# Reading side-chain swaps in a minibinder for the Rsc1 BAH domain

Target, the BAH domain of chromatin structure-remodeling complex subunit Rsc1 from Schizosaccharomyces pombe: TLLNVGDWVLIRNPADSSKPIVSQIYRIWKSDDDINYVTVCWYLRPEQTVHRADAVFYENEVFKTSLYRDHPVSEIVGRCFVMYITRYIRGRPKGIRSTPVFVCESRYNDDTKQFSKIK

Starting minibinder, 68 residues: SALAALRANPALWAQLEDIIGAYGLDPNDEDKVEIKVVSDSPAGKRIRIKFKDKKTGEEYVANLFLLQ

Backbone model:
């Protein structure tokens, strides 16, 4: 299927194949060795963050980071969508019945281990 | 012990120090930092870090993942 900048994709997670890495494509490019790559921004799942012990998360909640990573296109295992909670609770967009949907309300700074609201 | 396993893995030890250092803690302070293996499989181990922020008293959770 055709990939575009701005698409959300799931990247193979060697640590847990049941929990692929949620990401958004920033660049599509080809290496000198003729291998297709994407540069993505990672989203983290709650268990990948440092958070308060009493924190409560939305189902399928993820946190946008500034972790930019290159992955061969072969590591993409699927597509997904990421949306705000207000959009999510209105129901899934038509035509994405089988496509995973994640909720993102906050950024997570992996250097400082702090959350901030997305404005 | 879970702590001994982390000491034997420099990359994970560095991650532990990064996490709790942001909160001014020492991993050897067993009164304030709890470290346990919470799952162990052929693919790896999940290690839970539970600790209290010295400034606020709030309790925090983090996880480290050791691939095998």
């Amino acid at each position: 299927t055709l990939l575009n900048v701005g698409d959300w994709v799931l990247i193979r997670n060697p640590a847990d194949s049941s929990k692929p890495i949620v990401s958004q494509i920033y660049r599509i490019w080809k290496s000198d060795d003729d291998i297709n790559y994407v540069t993505v921004c990672w989203y983290l799942r709650p268990e990948q963050t440092v958070h308060r012990a009493d924190a409560v998360f939305y189902e399928n909640e993820v946190f946008k980071t500034s972790l930019y990573r290159d992955h061969p296109v072969s590591e993409i295992v699927g597509r997904c969508f990421v949306m705000y909670i207000t959009r999510y609770i209105r129901g899934r967009p038509k035509g994405i019945r089988s496509t995973p949907v994640f909720v993102c309300e906050s950024r997570y700074n992996d250097d400082t281990k702090q959350f901030s609201k997305i404005k | 012990s879970a702590l001994a396993a982390l000491r034997a893995n420099p990359a994970l030890w560095a991650q532990l120090e990064d996490i709790i250092g942001a909160y001014g803690l020492d991993p050897n302070d067993e009164d304030k930092v709890e470290i346990k293996v919470v799952s162990d499989s052929p693919a790896g181990k999940r290690i839970r870090i539970k600790f209290k922020d010295k400034k606020t008293g709030e309790e925090y959770v983090a996880n480290l993942f050791l691939l095998q």

The site centred on a target loop made of Val50, His51, Arg52 and Ala53. The binder's third strand ran alongside it, with Glu59 and Val61 hydrogen bonding backbone to backbone with target Ala53 and His51. Binder Ile19, Tyr23, Phe51, Tyr60 and Ala62 surrounded target Val50, while binder Asp18 and Glu58 formed salt bridges with target Lys113 and Arg52, respectively.

All structures and binding effects here were computed rather than measured, and may be mistaken. Each variant was built from, and compared with, the best design so far, the incumbent.

## 1. Y60Q

Put simply, Y60Q was predicted to make this binder stick far less tightly. Binder Tyr60 had lain against target Val50, His51 and Arg52, and with glutamine there was no reliable placement. A flexible polar amide probably could not replace the broad ring across that loop.

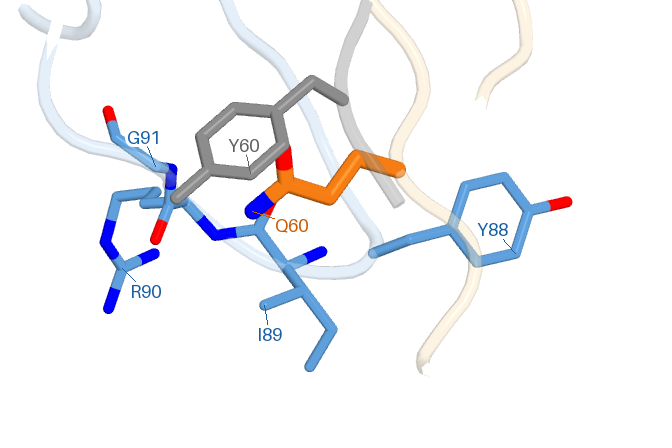
Y60Q with the old binder overlaid on the new pose, showing the old side chain in gray, the new in orange, and target Tyr88, Ile89, Arg90 and Gly91 in blue. Dashes in these pictures mark polar contacts in a single prediction; the description keeps to bonds found in a majority of the models.

## 2. R48K+E59A

Let's talk about R48K+E59A. It left predicted binding about the same, so the starting design stayed. Binder position 48, on the second strand, had no lasting target contact either way. Binder Ala59 gave up glutamate's packing against target Ala53 but kept the hydrogen bond, which needs only backbone atoms.

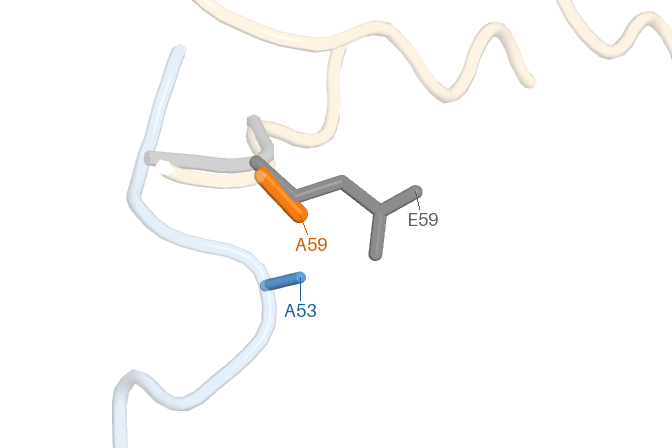
E59A beside target Ala53.

## 3. A22V+E58D

With A22V+E58D in place, the target was predicted to be engaged better, and this became the incumbent. On the binder's second helix, Ala22 had only grazed target Thr112 and Lys113, whereas valine rested against Lys113, whose long carbon chain suits a nonpolar neighbour. Binder Asp58 lost glutamate's packing but kept the salt bridge to target Arg52. Either swap could have supplied the gain.

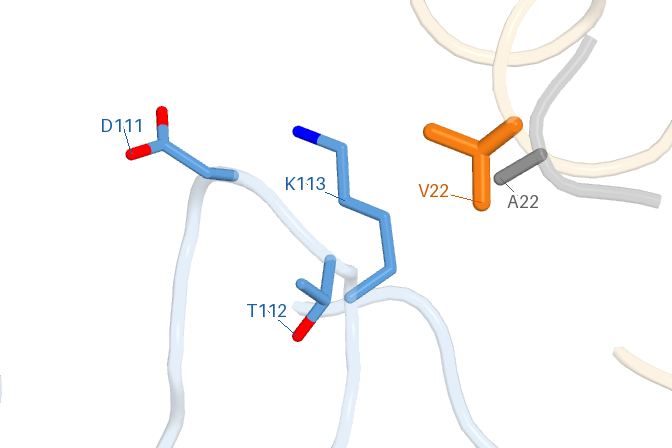
A22V near target Asp111, Thr112 and Lys113.

## 4. V22I+Y23Q+E59I

In short, V22I+Y23Q+E59I made the modelled grip far looser, with no trustworthy pose. Binder Val22 had touched target Lys113, and binder Glu59 target Ala53. Binder Tyr23 had spanned target Val50 and Lys113, hydrogen bonding to the latter's backbone. Losing that ring was a plausible cause, though not an isolated one.

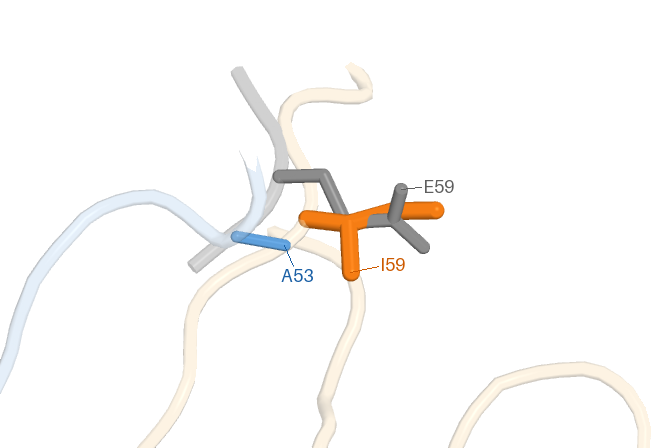
E59I beside target Ala53.

## 5. I19Y+Y23W+F51I

Consider I19Y+Y23W+F51I. It hurt predicted binding badly. All three original binder side chains had leaned on target Val50, and the variant could not be placed with confidence. Enlarging two helix residues while shrinking one on the second strand may have distorted the pocket around that valine.

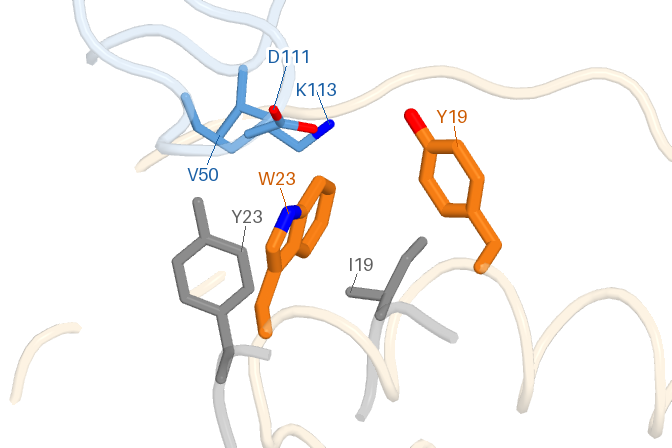
Y23W and I19Y, old binder overlaid on the new pose, with target Val50, Asp111 and Lys113.

## 6. E59I+Y60E+F65N

With E59I+Y60E+F65N, computed engagement fell far below the incumbent's, and no dependable pose emerged. Binder Tyr60 had covered the central target loop, and binder Phe65 had lain against target Glu47 and Gln48. Trading Tyr60 for a polar residue echoed Y60Q, but the other swaps may have contributed.

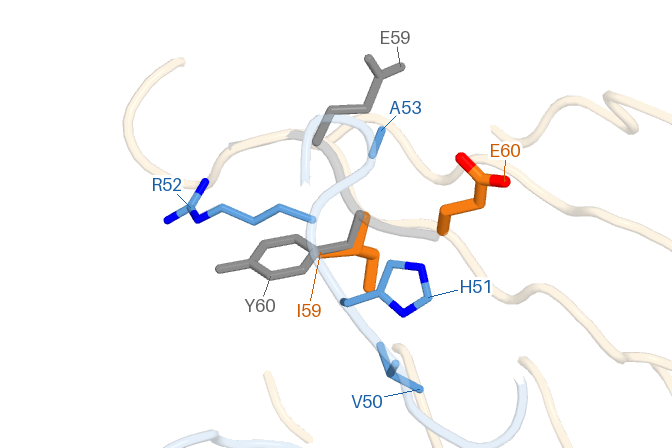
Y60E and E59I along target Val50, His51, Arg52 and Ala53.

## 7. I19L+E59Q

Put simply, I19L+E59Q was predicted to make the binder stick far less tightly. Binder Leu19 met target Lys113 instead of Val50, and binder Tyr23 also left that valine. Binder Gln59 kept its backbone bond to target Ala53. Leucine and isoleucine differ only in branching, so the pocket may be sensitive to shape, although I19L was never tried alone.

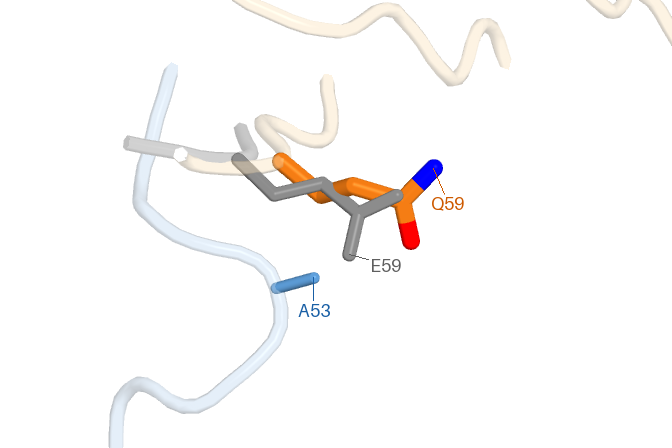
E59Q beside target Ala53.

## 8. D58Y+E59W+L67W

Let's talk about D58Y+E59W+L67W. It greatly weakened predicted binding. Binder Tyr58 touched target Arg52 but lacked the charge for a salt bridge, and binder Trp59 kept only the backbone bond to target Ala53. Binder Trp67 reached target Pro14 and Ala15, yet binder Ile19 lost target Val50. New contacts at the rim apparently did not repay losses at the centre.

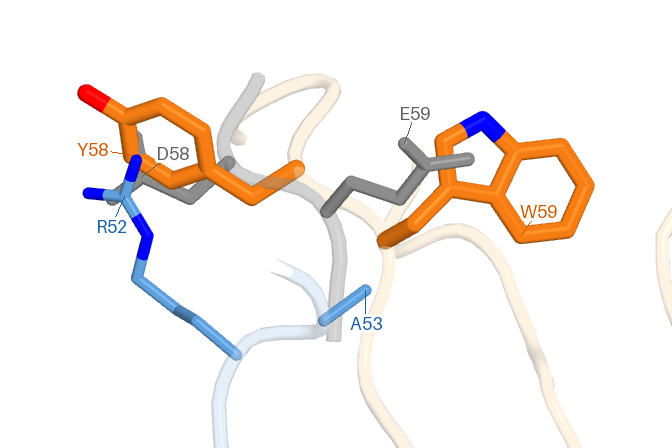
E59W and D58Y near target Arg52 and Ala53.

## 9. E59A

With E59A alone, the target was predicted to be engaged better, and the swap was carried forward. Binder Ala59 kept the backbone bond to target Ala53 while shedding the packing there, and binder Leu67 picked up target Pro14. The glutamate side chain therefore seemed dispensable. The same swap had brought no gain alongside R48K in the starting design, so context evidently mattered.

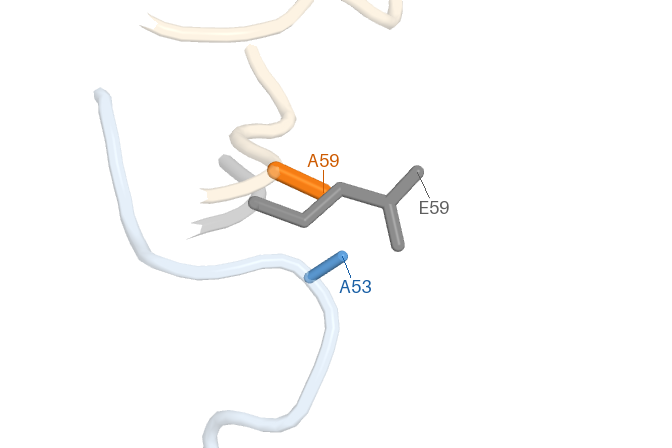
E59A next to target Ala53.

## 10. F65H

In short, F65H loosened the modelled grip sharply. In the loop after the binder's third strand, Phe65 had rested on target Glu47 and Gln48, which the smaller, more polar histidine only brushed. Binder Leu67 also lost target Pro14. These contacts could not distinguish a need for phenylalanine from a poor fit for histidine.

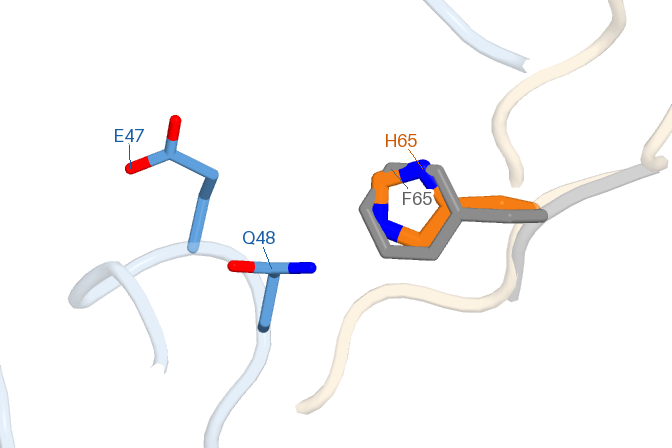
F65H near target Glu47 and Gln48.

## 11. E30P

Next came E30P. It made no real difference to predicted binding and was not kept here. Proline can stiffen a loop, but neither residue at binder position 30 held on to the target.

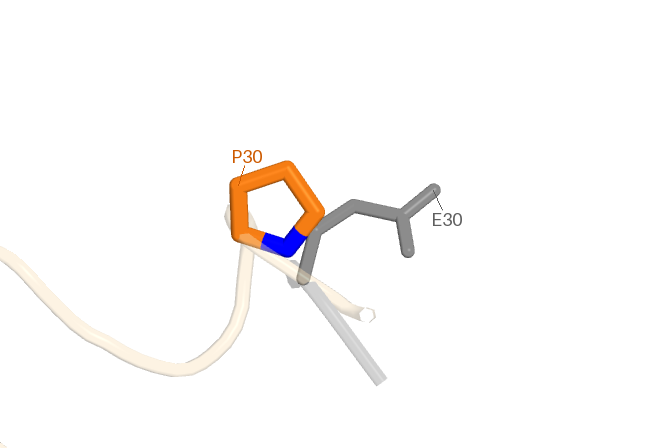
E30P, with no target residue near enough to draw.

## 12. G44R+I47V+I49V

With G44R+I47V+I49V in place, predicted engagement was worse than the incumbent's. None of these binder positions consistently touched the target, before or after. Trimming two second-strand isoleucines or replacing a flexible loop glycine might have disturbed the binder's own fold, but the contacts gave no clear explanation.

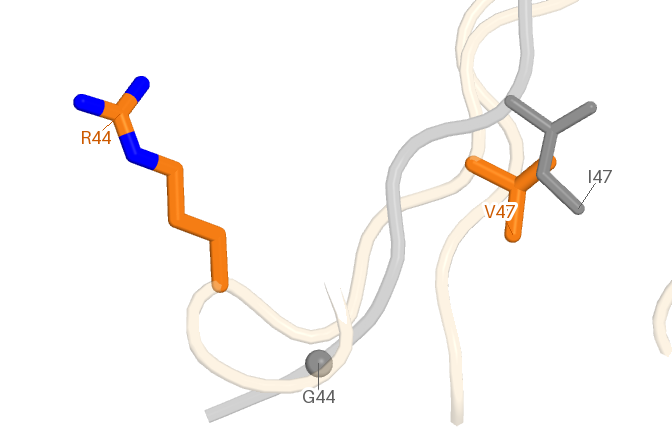
G44R and I47V, old binder overlaid on the new pose, with no target residue in drawing range.

## 13. G44L+A59L+N63Y

Put simply, G44L+A59L+N63Y was predicted to make the binder stick less tightly. Binder Leu44 stayed off the target, and binder Leu59 regained packing against target Ala53. However, binder Asn63 had hydrogen bonded to the backbone of target Glu47, whereas tyrosine merely skimmed target Glu47 and His51. The short amide probably suited that spot better.

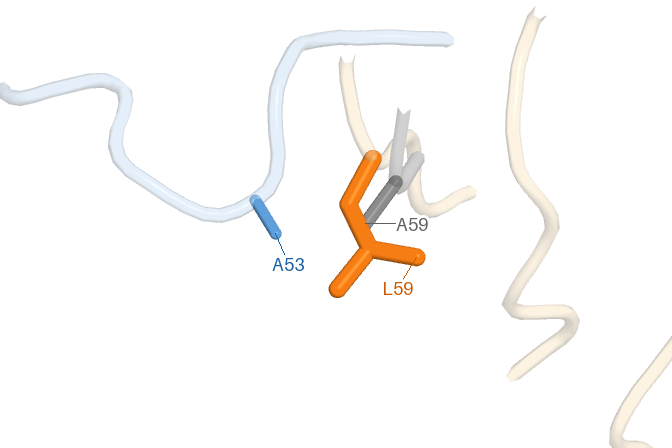
A59L beside target Ala53.

## 14. Y23F+K50Q

Let's talk about Y23F+K50Q. Predicted binding hardly changed, and the incumbent stayed. Binder Phe23 spanned target Val50 and Lys113 just as tyrosine had, suggesting that the ring mattered more than its hydroxyl. On the binder's second strand, Gln50 just reached target Ala53, where lysine had made no lasting contact.

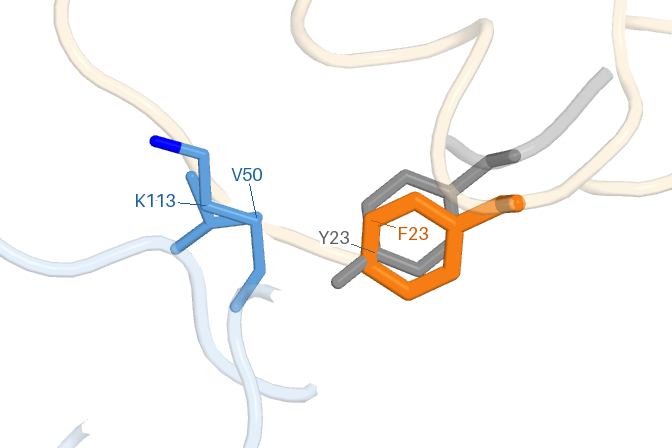
Y23F with target Val50 and Lys113.

## 15. Y23F+P27A+K50Q

With Y23F+P27A+K50Q, modelled engagement was slightly better, making this the incumbent. Binder Phe23 and Gln50 behaved as in the previous variant, while binder Phe65 eased away from target Glu47 and Gln48. The only addition, P27A, sat in a binder loop with no regular target contact, so any benefit was presumably indirect.

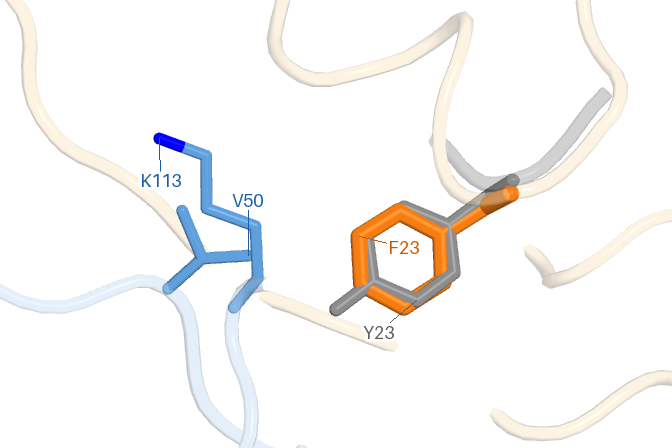
Y23F near target Val50 and Lys113.

## 16. E30P+K36R+F65P

In short, E30P+K36R+F65P tightened the predicted grip slightly, and all three were kept. Binder Pro30, first-strand Arg36 and Pro65 made no lasting target contact, but binder Leu67 gained target Ile21 and binder Phe51 regained target Val50. Binder Phe65 had by then only grazed target Glu47, so its ring was apparently expendable. Proline may have shaped the tail in a way histidine could not, though its share was not isolated.

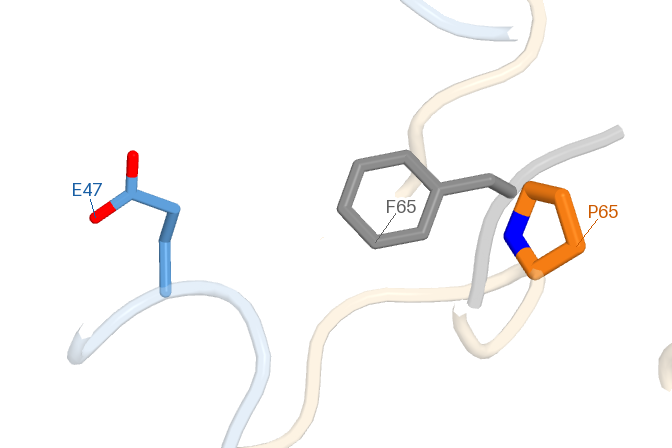
F65P near target Glu47.

## 17. A59W+V61F

Consider A59W+V61F. It hurt predicted binding slightly. Both binder residues kept their backbone bonds, and binder Phe61 lay against target His51 and Ala53 as valine had. The extra bulk bought no new partners, but the contacts did not explain the small drop.

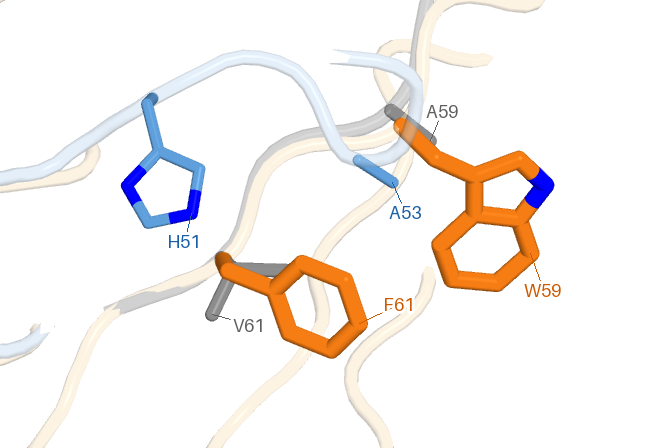
V61F and A59W beside target His51 and Ala53.

## 18. V22W+Y60L+V61M

With V22W+Y60L+V61M in place, the target was predicted to be engaged less well. Binder Trp22 hydrogen bonded to the backbone of target Asp111 but left target Lys113. Binder Leu60 traded target His51 for Val50, and binder Met61 kept valine's contacts. Binder Phe23 and Phe51 both came off target Val50, which may have outweighed the new bond.

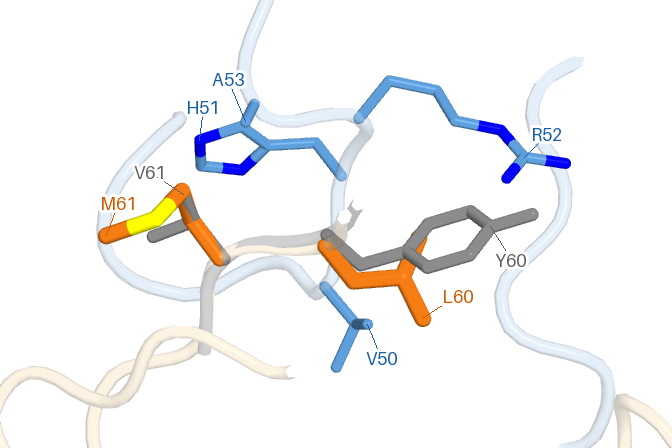
V61M and Y60L along target Val50, His51, Arg52 and Ala53.

## 19. Q50M

Put simply, Q50M left the binder predicted to stick much as before, and it was not adopted. Binder Gln50 had only skimmed target Ala53 and methionine made no regular contact, so there was probably little to lose.

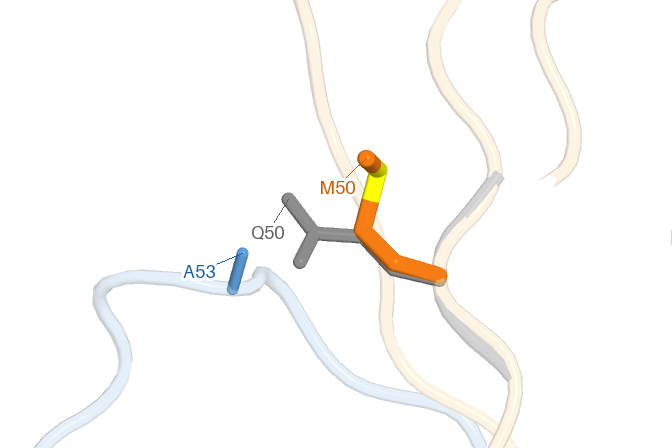
Q50M near target Ala53.

## The final design and what the predictions favored

The best design overall was variant 16: SALAALRANPALWAQLEDIIGVFGLDANDPDKVEIRVVSDSPAGKRIRIQFKDKKTGDAYVANLPLLQ

It carried A22V+Y23F+P27A+E30P+K36R+K50Q+E58D+E59A+F65P and was predicted to bind far better than the start, with a confidently modelled interface.

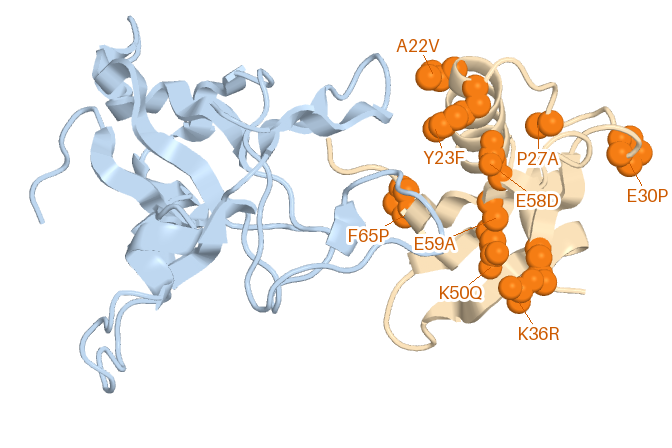
The final complex, with the target pale blue, the binder pale orange and side chains that differ from the start as orange spheres.

The predictions favored a binder strand paired with the backbone of target His51 and Ala53. Along that strand, they preferred an acid at 58 for target Arg52, a small alanine at 59, tyrosine's ring at 60, a compact valine at 61 and an amide at 63 for the backbone of target Glu47. Of these, only 59 and 60 were tested by single swaps.

They also favored a nonpolar pocket of binder Ile19, Phe51 and a phenylalanine or tyrosine at 23 around target Val50, with binder Val22 against target Thr112 and Lys113. At the final rim, binder Arg46 paired with target Asp16, and binder Leu67 rested on target Ile21 and Trp42.

On this computed evidence, the things to avoid were polar replacements for the binder's rings at 23 and 60, histidine at 65, and swaps, even conservative-looking ones, that pulled the pocket away from target Val50.